Designing a minibinder against ribosomal protein eL22

The surface that the binder covered on large ribosomal subunit protein eL22 was made mostly of loops, bordered by helix and strand. It mixed aromatic and aliphatic side chains with aspartates and exposed backbone. The binder, 89 residues long, faced it with its third and fourth helices.

The target sequence: MAPVKKSVMKGGKKKKQVLKFTLDCTHPVEDGIMDAANFEQFLQERIKVNGKAGNLGGGVVTIERSKSKITVTSEVPFSKRYLKYLTKKYLKKNNLRDWLRVVANSKESYELRYFQINQDEEEEEEED

The starting binder: GSPVTAEEAKREIRKYIREFRKLGEKKLVRLAKEILEFIEMSPREARRGLVPVVHEFIALGFSRKLTRKFQKMHFLALKYIKQQEAAEQ

Here is the predicted structure of the unmutated complex.
């Protein structure tokens, strides 16, 4: 979400709603394929607030990492799908598209899972 | 599924080595031979050794078809190594 300056923060959210989304990177990070700190930094650099990336809206969005789980907390409207989009871009940038999928495992979370290799065996049937 | 034995893991990895050799993929043969050696190592040493092997594979940018073969071999080895970690707990 990259709204202009007088955007969605008007009084429709009087309770100061806080949105919280978790990205569980445990499997690829424990296996050494993915660097959690590098992914966290990528998110810090790419998440746009009010059309500007790199500063997380001066603190209205925060990113916390606990080992291999990254939590994005937002005081402004922020979509879960936007996180999926950024995560896919990260995977593409790091040549991990053939290794990992972004799977929703709850309303507020994603998990990075390896591809189901059995489901892809058909593409290998022309070998030798 | 069923637990993987060291002999099963080594046999399957050798099958991939032969396939990569037949394809003329010298770098894949070397990477597969490194993974084969990890079967004989302690699980901690083996997991540590797998990391640079997988990173090198990714950096070399192989086709999707070869990537799936490498993935099958790698995850078989990793399954065995994780079984050994669990047995040591």

Every structure and binding outcome here was a computed prediction, with no experiment behind it. In each round a script made swaps in the incumbent, the best binder so far, and the variant was compared with it. Swapped residues always belonged to the binder.

Round 1 tried K69A/Q71E on helix 4. Lys69 had no stable partner, while Gln71 hydrogen-bonded to the backbone of the target's Asp98 and lay against its Trp99. Carrying both swaps, the binder was predicted to attach far less firmly. No reliable pose emerged. A negative charge beside Asp98 was a plausible cause, though neither swap was tested alone.

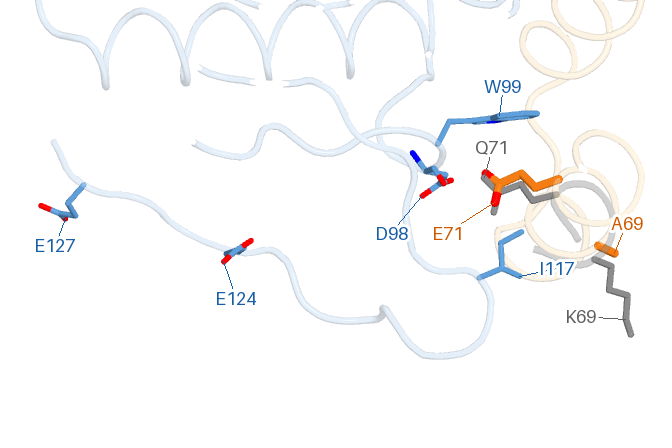
K69A/Q71E near the target's Asp98, Trp99 and Ile117, with old side chains gray, new ones orange and target residues blue. Here and below, any dashes link polar atoms that lie close in one sampled model; the text follows the consensus of the predictions, so the two can differ.

Round 2 made R64N on helix 4, where the arginine only grazed the target's Asp98. Basically, this pushed predicted binding downward. Asparagine grazed the same residue, so the contacts explained little, but an attraction between opposite charges may have been lost.

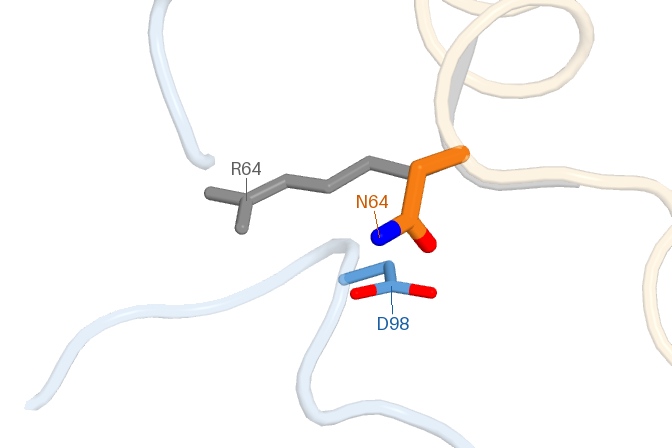
R64N beside the target's Asp98, with the old binder superposed on the new pose.

Round 3 combined R47E/R68K. Arg47, on helix 3, formed a salt bridge with the target's Asp31 and a hydrogen bond to its Glu30 backbone; Arg68, on helix 4, had no lasting contact. The computed consequence for complex formation was a large loss. The binder could not be placed with confidence, perhaps because Glu47 set a negative charge against acidic neighbours.

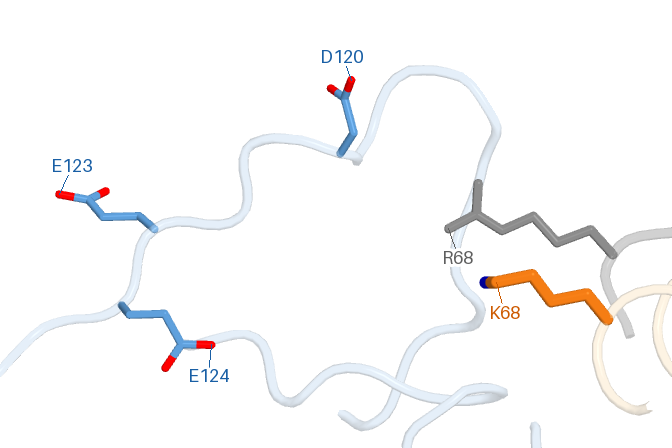
R68K with the target's Asp120, Glu123 and Glu124.

Round 4 paired R68Q/K82E on helix 4. Arg68 lacked a regular partner, and Lys82 formed a salt bridge with the target's Asp31. With these swaps, the binder was expected to hold on much more weakly. Its placement became uncertain, and repulsion between Glu82 and Asp31 was a reasonable suspect.

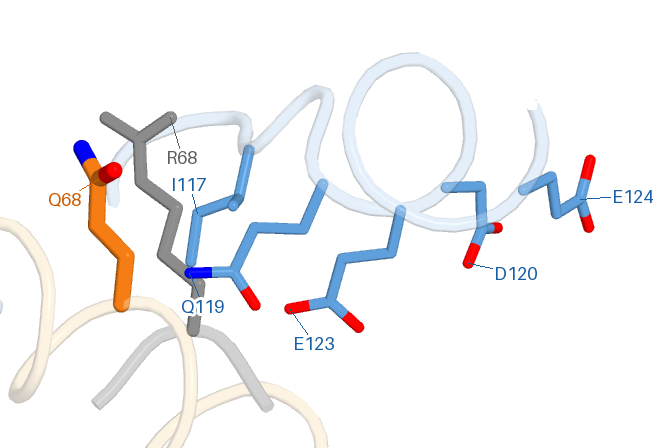
R68Q with the target's Ile117, Gln119 and Asp120.

Round 5 made F75L on helix 4, where the phenylalanine rested on the target's Trp99 and Tyr114. The swap drove modelled binding down. The pose shifted, and leucine kept Tyr114 but lost Trp99, suggesting that it could not span the two rings as phenylalanine had.

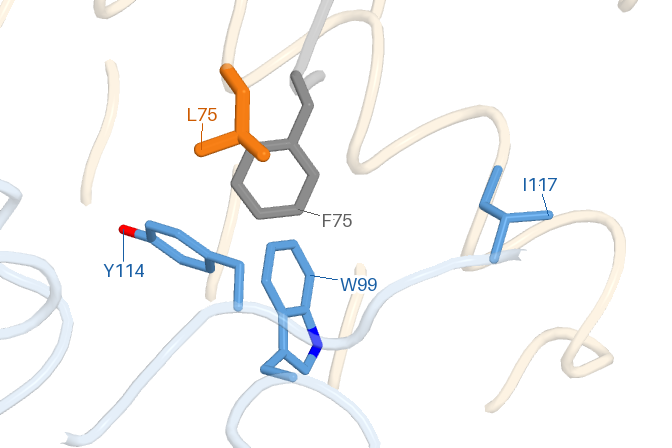
F75L with the target's Trp99, Tyr114 and Ile117.

Round 6 tried I58L/Q71R. Ile58, on helix 3, sat against the target's Asn95 and Trp99, while Gln71 touched Trp99 and bonded to the Asp98 backbone. The predicted result was a steep loss in complex formation. No dependable pose remained. Either leucine's different branching or arginine's length could have spoiled the fit around Trp99.

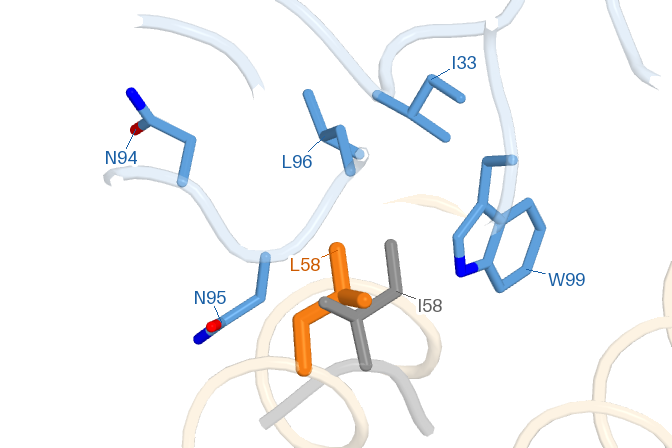
I58L among the target's Ile33, Asn95, Leu96 and Trp99.

Round 7 tested R68Q alone, at a position with no settled target contact. Carrying it, the binder was predicted to attach about as firmly, and the incumbent stayed. Gln68 merely brushed the target's Ile117. This pointed to K82E as the likely source of the loss in round 4.

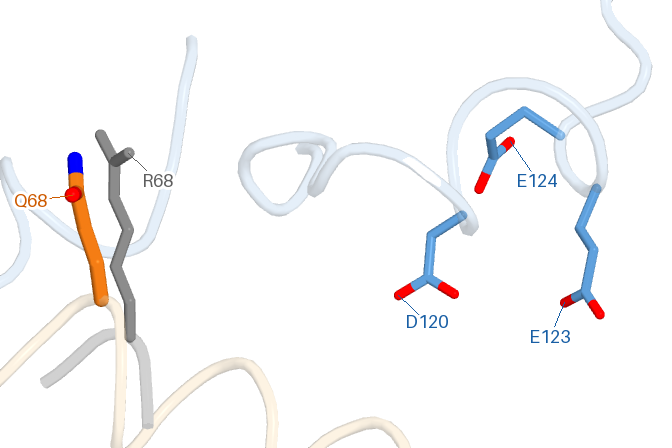
R68Q with the target's Asp120, Glu123 and Glu124.

Round 8 made F57Q/F70Q, replacing phenylalanines on helices 3 and 4 that both pressed on the target's Trp99. Together they pushed predicted binding sharply downward. There was no trustworthy pose. Flexible, polar glutamines probably made a poor wall for a broad tryptophan ring.

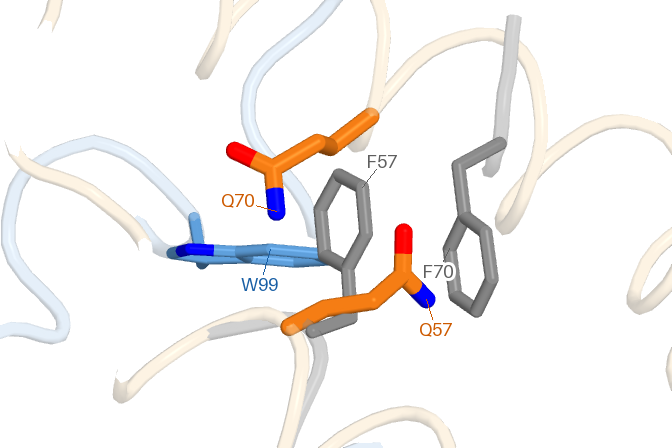
F57Q/F70Q around the target's Trp99.

Round 9 combined I58M/R68L. Ile58 touched the target's Asn95 and Trp99, and Arg68 had no fixed partner. The computed effect on complex formation was a loss. Met58 kept Trp99 but traded Asn95 for Leu96, Leu68 reached the target's Ile117, and the binder's His74 settled against Trp99. The added contacts did not explain the decline.

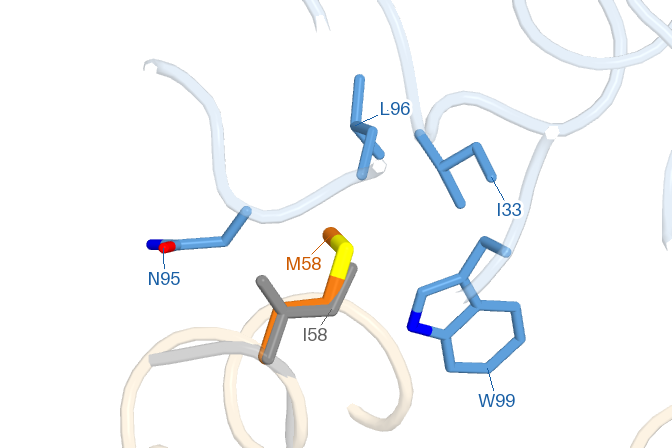
I58M with the target's Asn95, Leu96 and Trp99, the old binder superposed on the new pose.

Round 10 made I58V, shortening the side chain that lay against the target's Asn95 and Trp99. With valine, the binder was expected to attach less firmly. Both contacts survived, so the missing methyl group may simply have left the space less well filled.

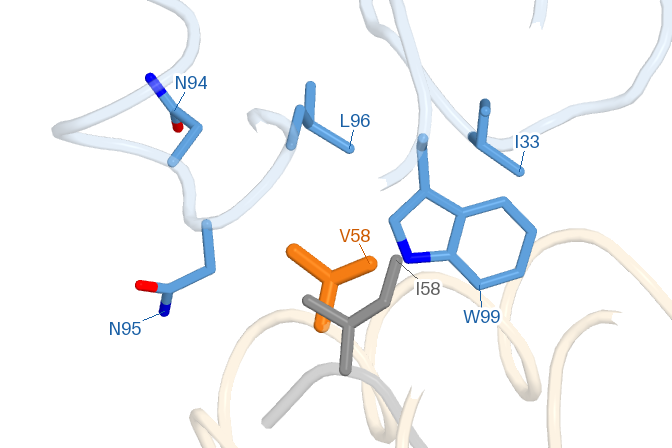
I58V among the target's Ile33, Asn95, Leu96 and Trp99.

Round 11 made H74Y on helix 4, where the histidine hardly reached the target's Trp99. Basically, this pushed predicted binding upward, and the variant became the incumbent. Tyr74 rested against Trp99, and the binder's Arg68 gained a hydrogen bond to the target's Asp98 backbone. The larger ring probably helped enclose the tryptophan.

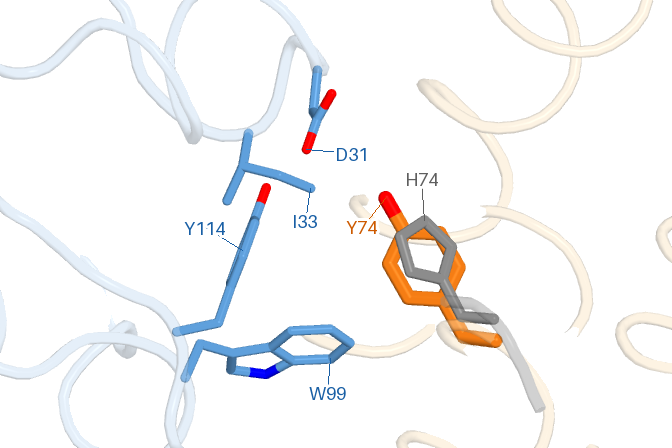
H74Y with the target's Ile33, Trp99 and Tyr114.

Round 12 tried F75I in the new incumbent, replacing the ring that spanned the target's Trp99 and Tyr114. The modelled consequence was a loss of binding. Ile75 kept only Tyr114, which the binder's Tyr74 now also touched. As with leucine, an aliphatic side chain seemed unable to bridge both rings.

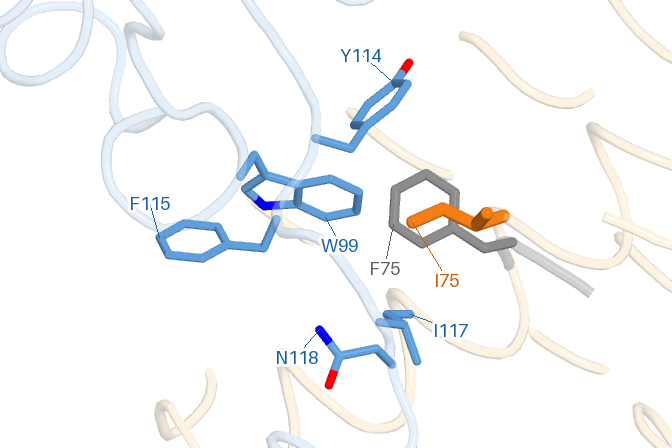
F75I with the target's Trp99, Tyr114 and Ile117.

Round 13 paired Y74W/F75Y. Tyr74 lay on the target's Trp99, and Phe75 on both Trp99 and Tyr114. Carrying the pair, the binder was predicted to attach with roughly equal firmness, so the incumbent stood. Tyr75 held no steady contact, but Trp74 reached both target rings and may have taken over the bridging role.

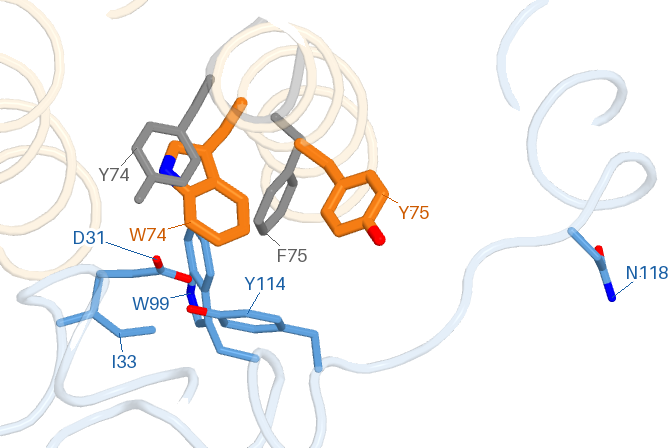
Y74W/F75Y with the target's Trp99 and Tyr114.

Round 14 made R47K/H55I on helix 3. Arg47 engaged the target's Asp31 and Glu30 backbone; His55 bonded to its Gly32 backbone and leaned on its Ile33. The pair sent predicted binding far downward. No credible pose was found. Lysine kept the charge, whereas isoleucine's side chain could not hydrogen-bond, making H55I the likelier, though unproven, cause.

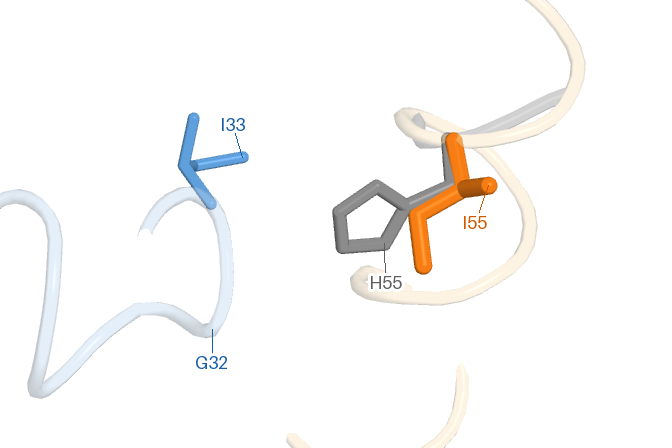
H55I with the target's Gly32 and Ile33, the variant superposed on the earlier design's pose.

Round 15 tried V51R/F75D. Val51, on helix 3, sat against the target's Gly32, and Phe75 against its Trp99 and Tyr114. The computed outcome was a heavy loss in complex formation. The pose could not be trusted. Both swaps put charges into nonpolar contacts, where shedding water would presumably have been costly.

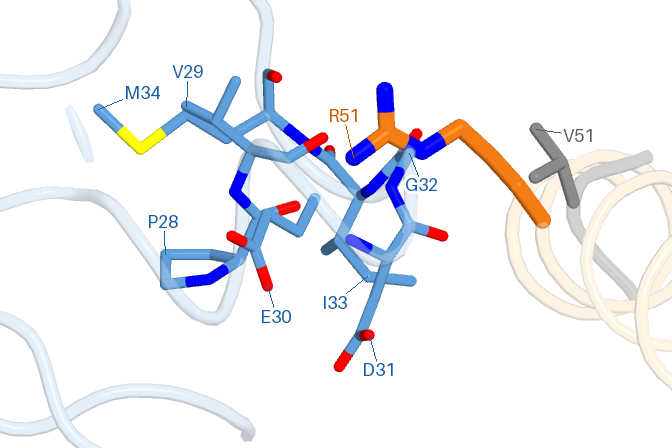
V51R with the target's Asp31, Gly32 and Ile33, the variant superposed on the earlier design's pose.

Round 16 combined F70W/L78N on helix 4. Phe70 pressed on the target's Trp99, and Leu78 only skimmed its Asp31. So altered, the binder was expected to hold about as firmly, and the incumbent remained. Trp70 kept the Trp99 contact and Asn78 hydrogen-bonded to Asp31. The binder's Arg68 reached the target's Phe115, but Arg47 lost its bond to the Glu30 backbone, so gains and losses may have cancelled.

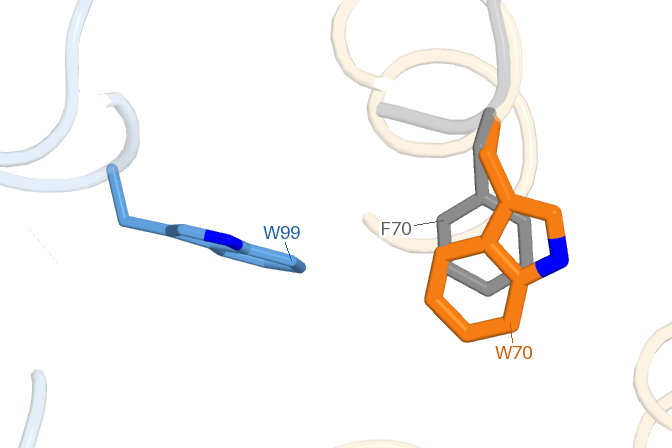
F70W beside the target's Trp99.

Round 17 made H55A/R68K. His55 bonded to the target's Gly32 backbone and touched its Ile33, while Arg68 bonded to its Asp98 backbone. These swaps pushed modelled binding steeply downward. Ala55 lost contact and Lys68 only brushed the target's Ile117. In the shifted pose, the binder's Ile58 reached the target's Ile33 and Leu96, and its Thr67 met Asp98, apparently too little to replace the backbone bonds.

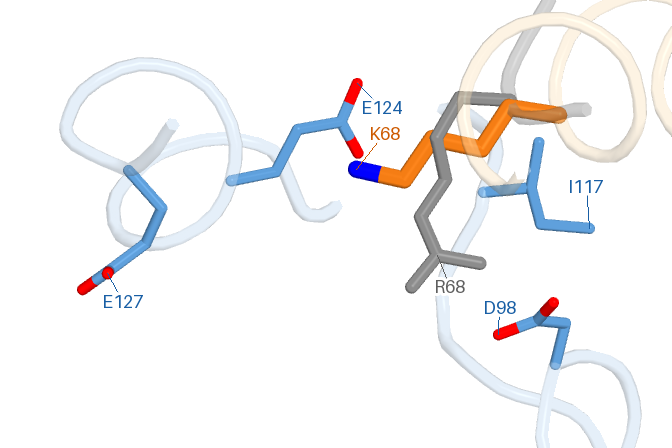
R68K with the target's Asp98 and Ile117.

Round 18 tried V51M/F57Y on helix 3, where Val51 met the target's Gly32 and Phe57 its Trp99. The predicted consequence for complex formation was a loss. Both new residues kept the same partners, leaving the decline unexplained, although extra bulk may have fitted poorly.

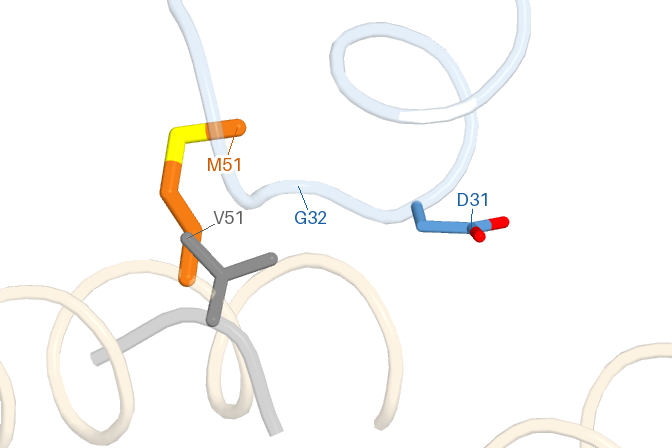
V51M with the target's Asp31 and Gly32.

Round 19 paired H55N/L78K. His55 bonded to the target's Gly32 backbone and lay on its Ile33, and Leu78 scarcely met its Asp31. Carrying both, the binder was predicted to attach far more firmly, and it became the incumbent. Asn55 kept the Gly32 bond but released Ile33. Lys78 lay against Asp31 in a salt bridge, while the binder's Arg47 and Lys82 lost theirs. Its Ile58 gained the target's Ile33 and Leu96 and made a backbone hydrogen bond with Asn95. A smaller residue at 55 and a better-placed charge at 78 may have let the helices sit closer, but neither swap could be credited alone.

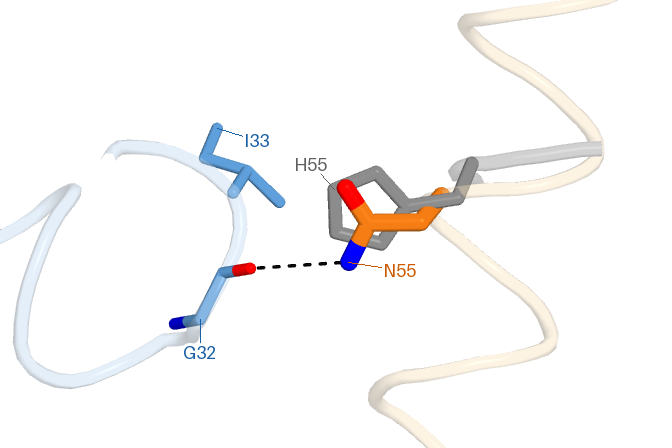
H55N with the target's Gly32 and Ile33.

The best design overall thus carried H55N/H74Y/L78K. It had a confidently modelled interface and was predicted to bind far better than the starting binder.

Its sequence: GSPVTAEEAKREIRKYIREFRKLGEKKLVRLAKEILEFIEMSPREARRGLVPVVNEFIALGFSRKLTRKFQKMYFLAKKYIKQQEAAEQ

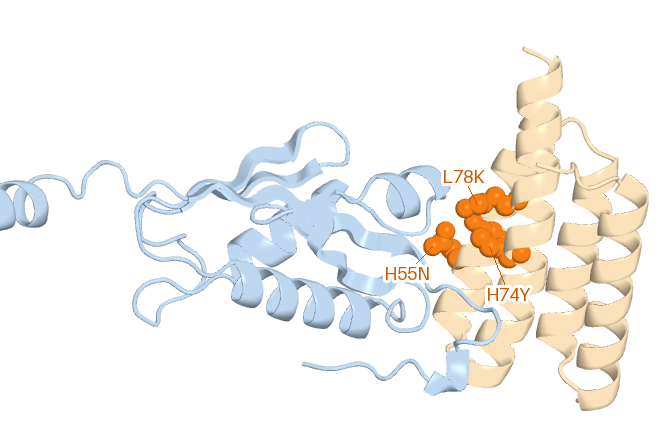
The final complex, with the target pale blue, the binder pale orange and side chains that differ from the start as orange spheres.

Above all, the predictions favored enclosing the target's Trp99, chiefly with the binder's Val54, Phe57, Ile58, Phe70, Tyr74 and Phe75. Isoleucine was preferred at 58, and tyrosine over histidine at 74. An aromatic ring linking Trp99 to the target's Tyr114 also seemed valuable, whether from Phe75 or from a tryptophan at 74.

Around that core, they favored a compact valine at 51 and a hydrogen-bonding side chain at 55, both facing the target's Gly32. The target's Asp98 was best served by Gln71 and Arg68 bonding to its backbone, with Arg64 nearby. Its Asp31 called for a positive partner, supplied in the best design by Lys78.

The predictions disfavored shrinking Ile58 or putting leucine or isoleucine at 75. On the evidence of paired swaps, they also argued against acidic residues facing Asp31 or Asp98, giving up the hydrogen bond at 55, and replacing the rings around Trp99 with glutamine or aspartate.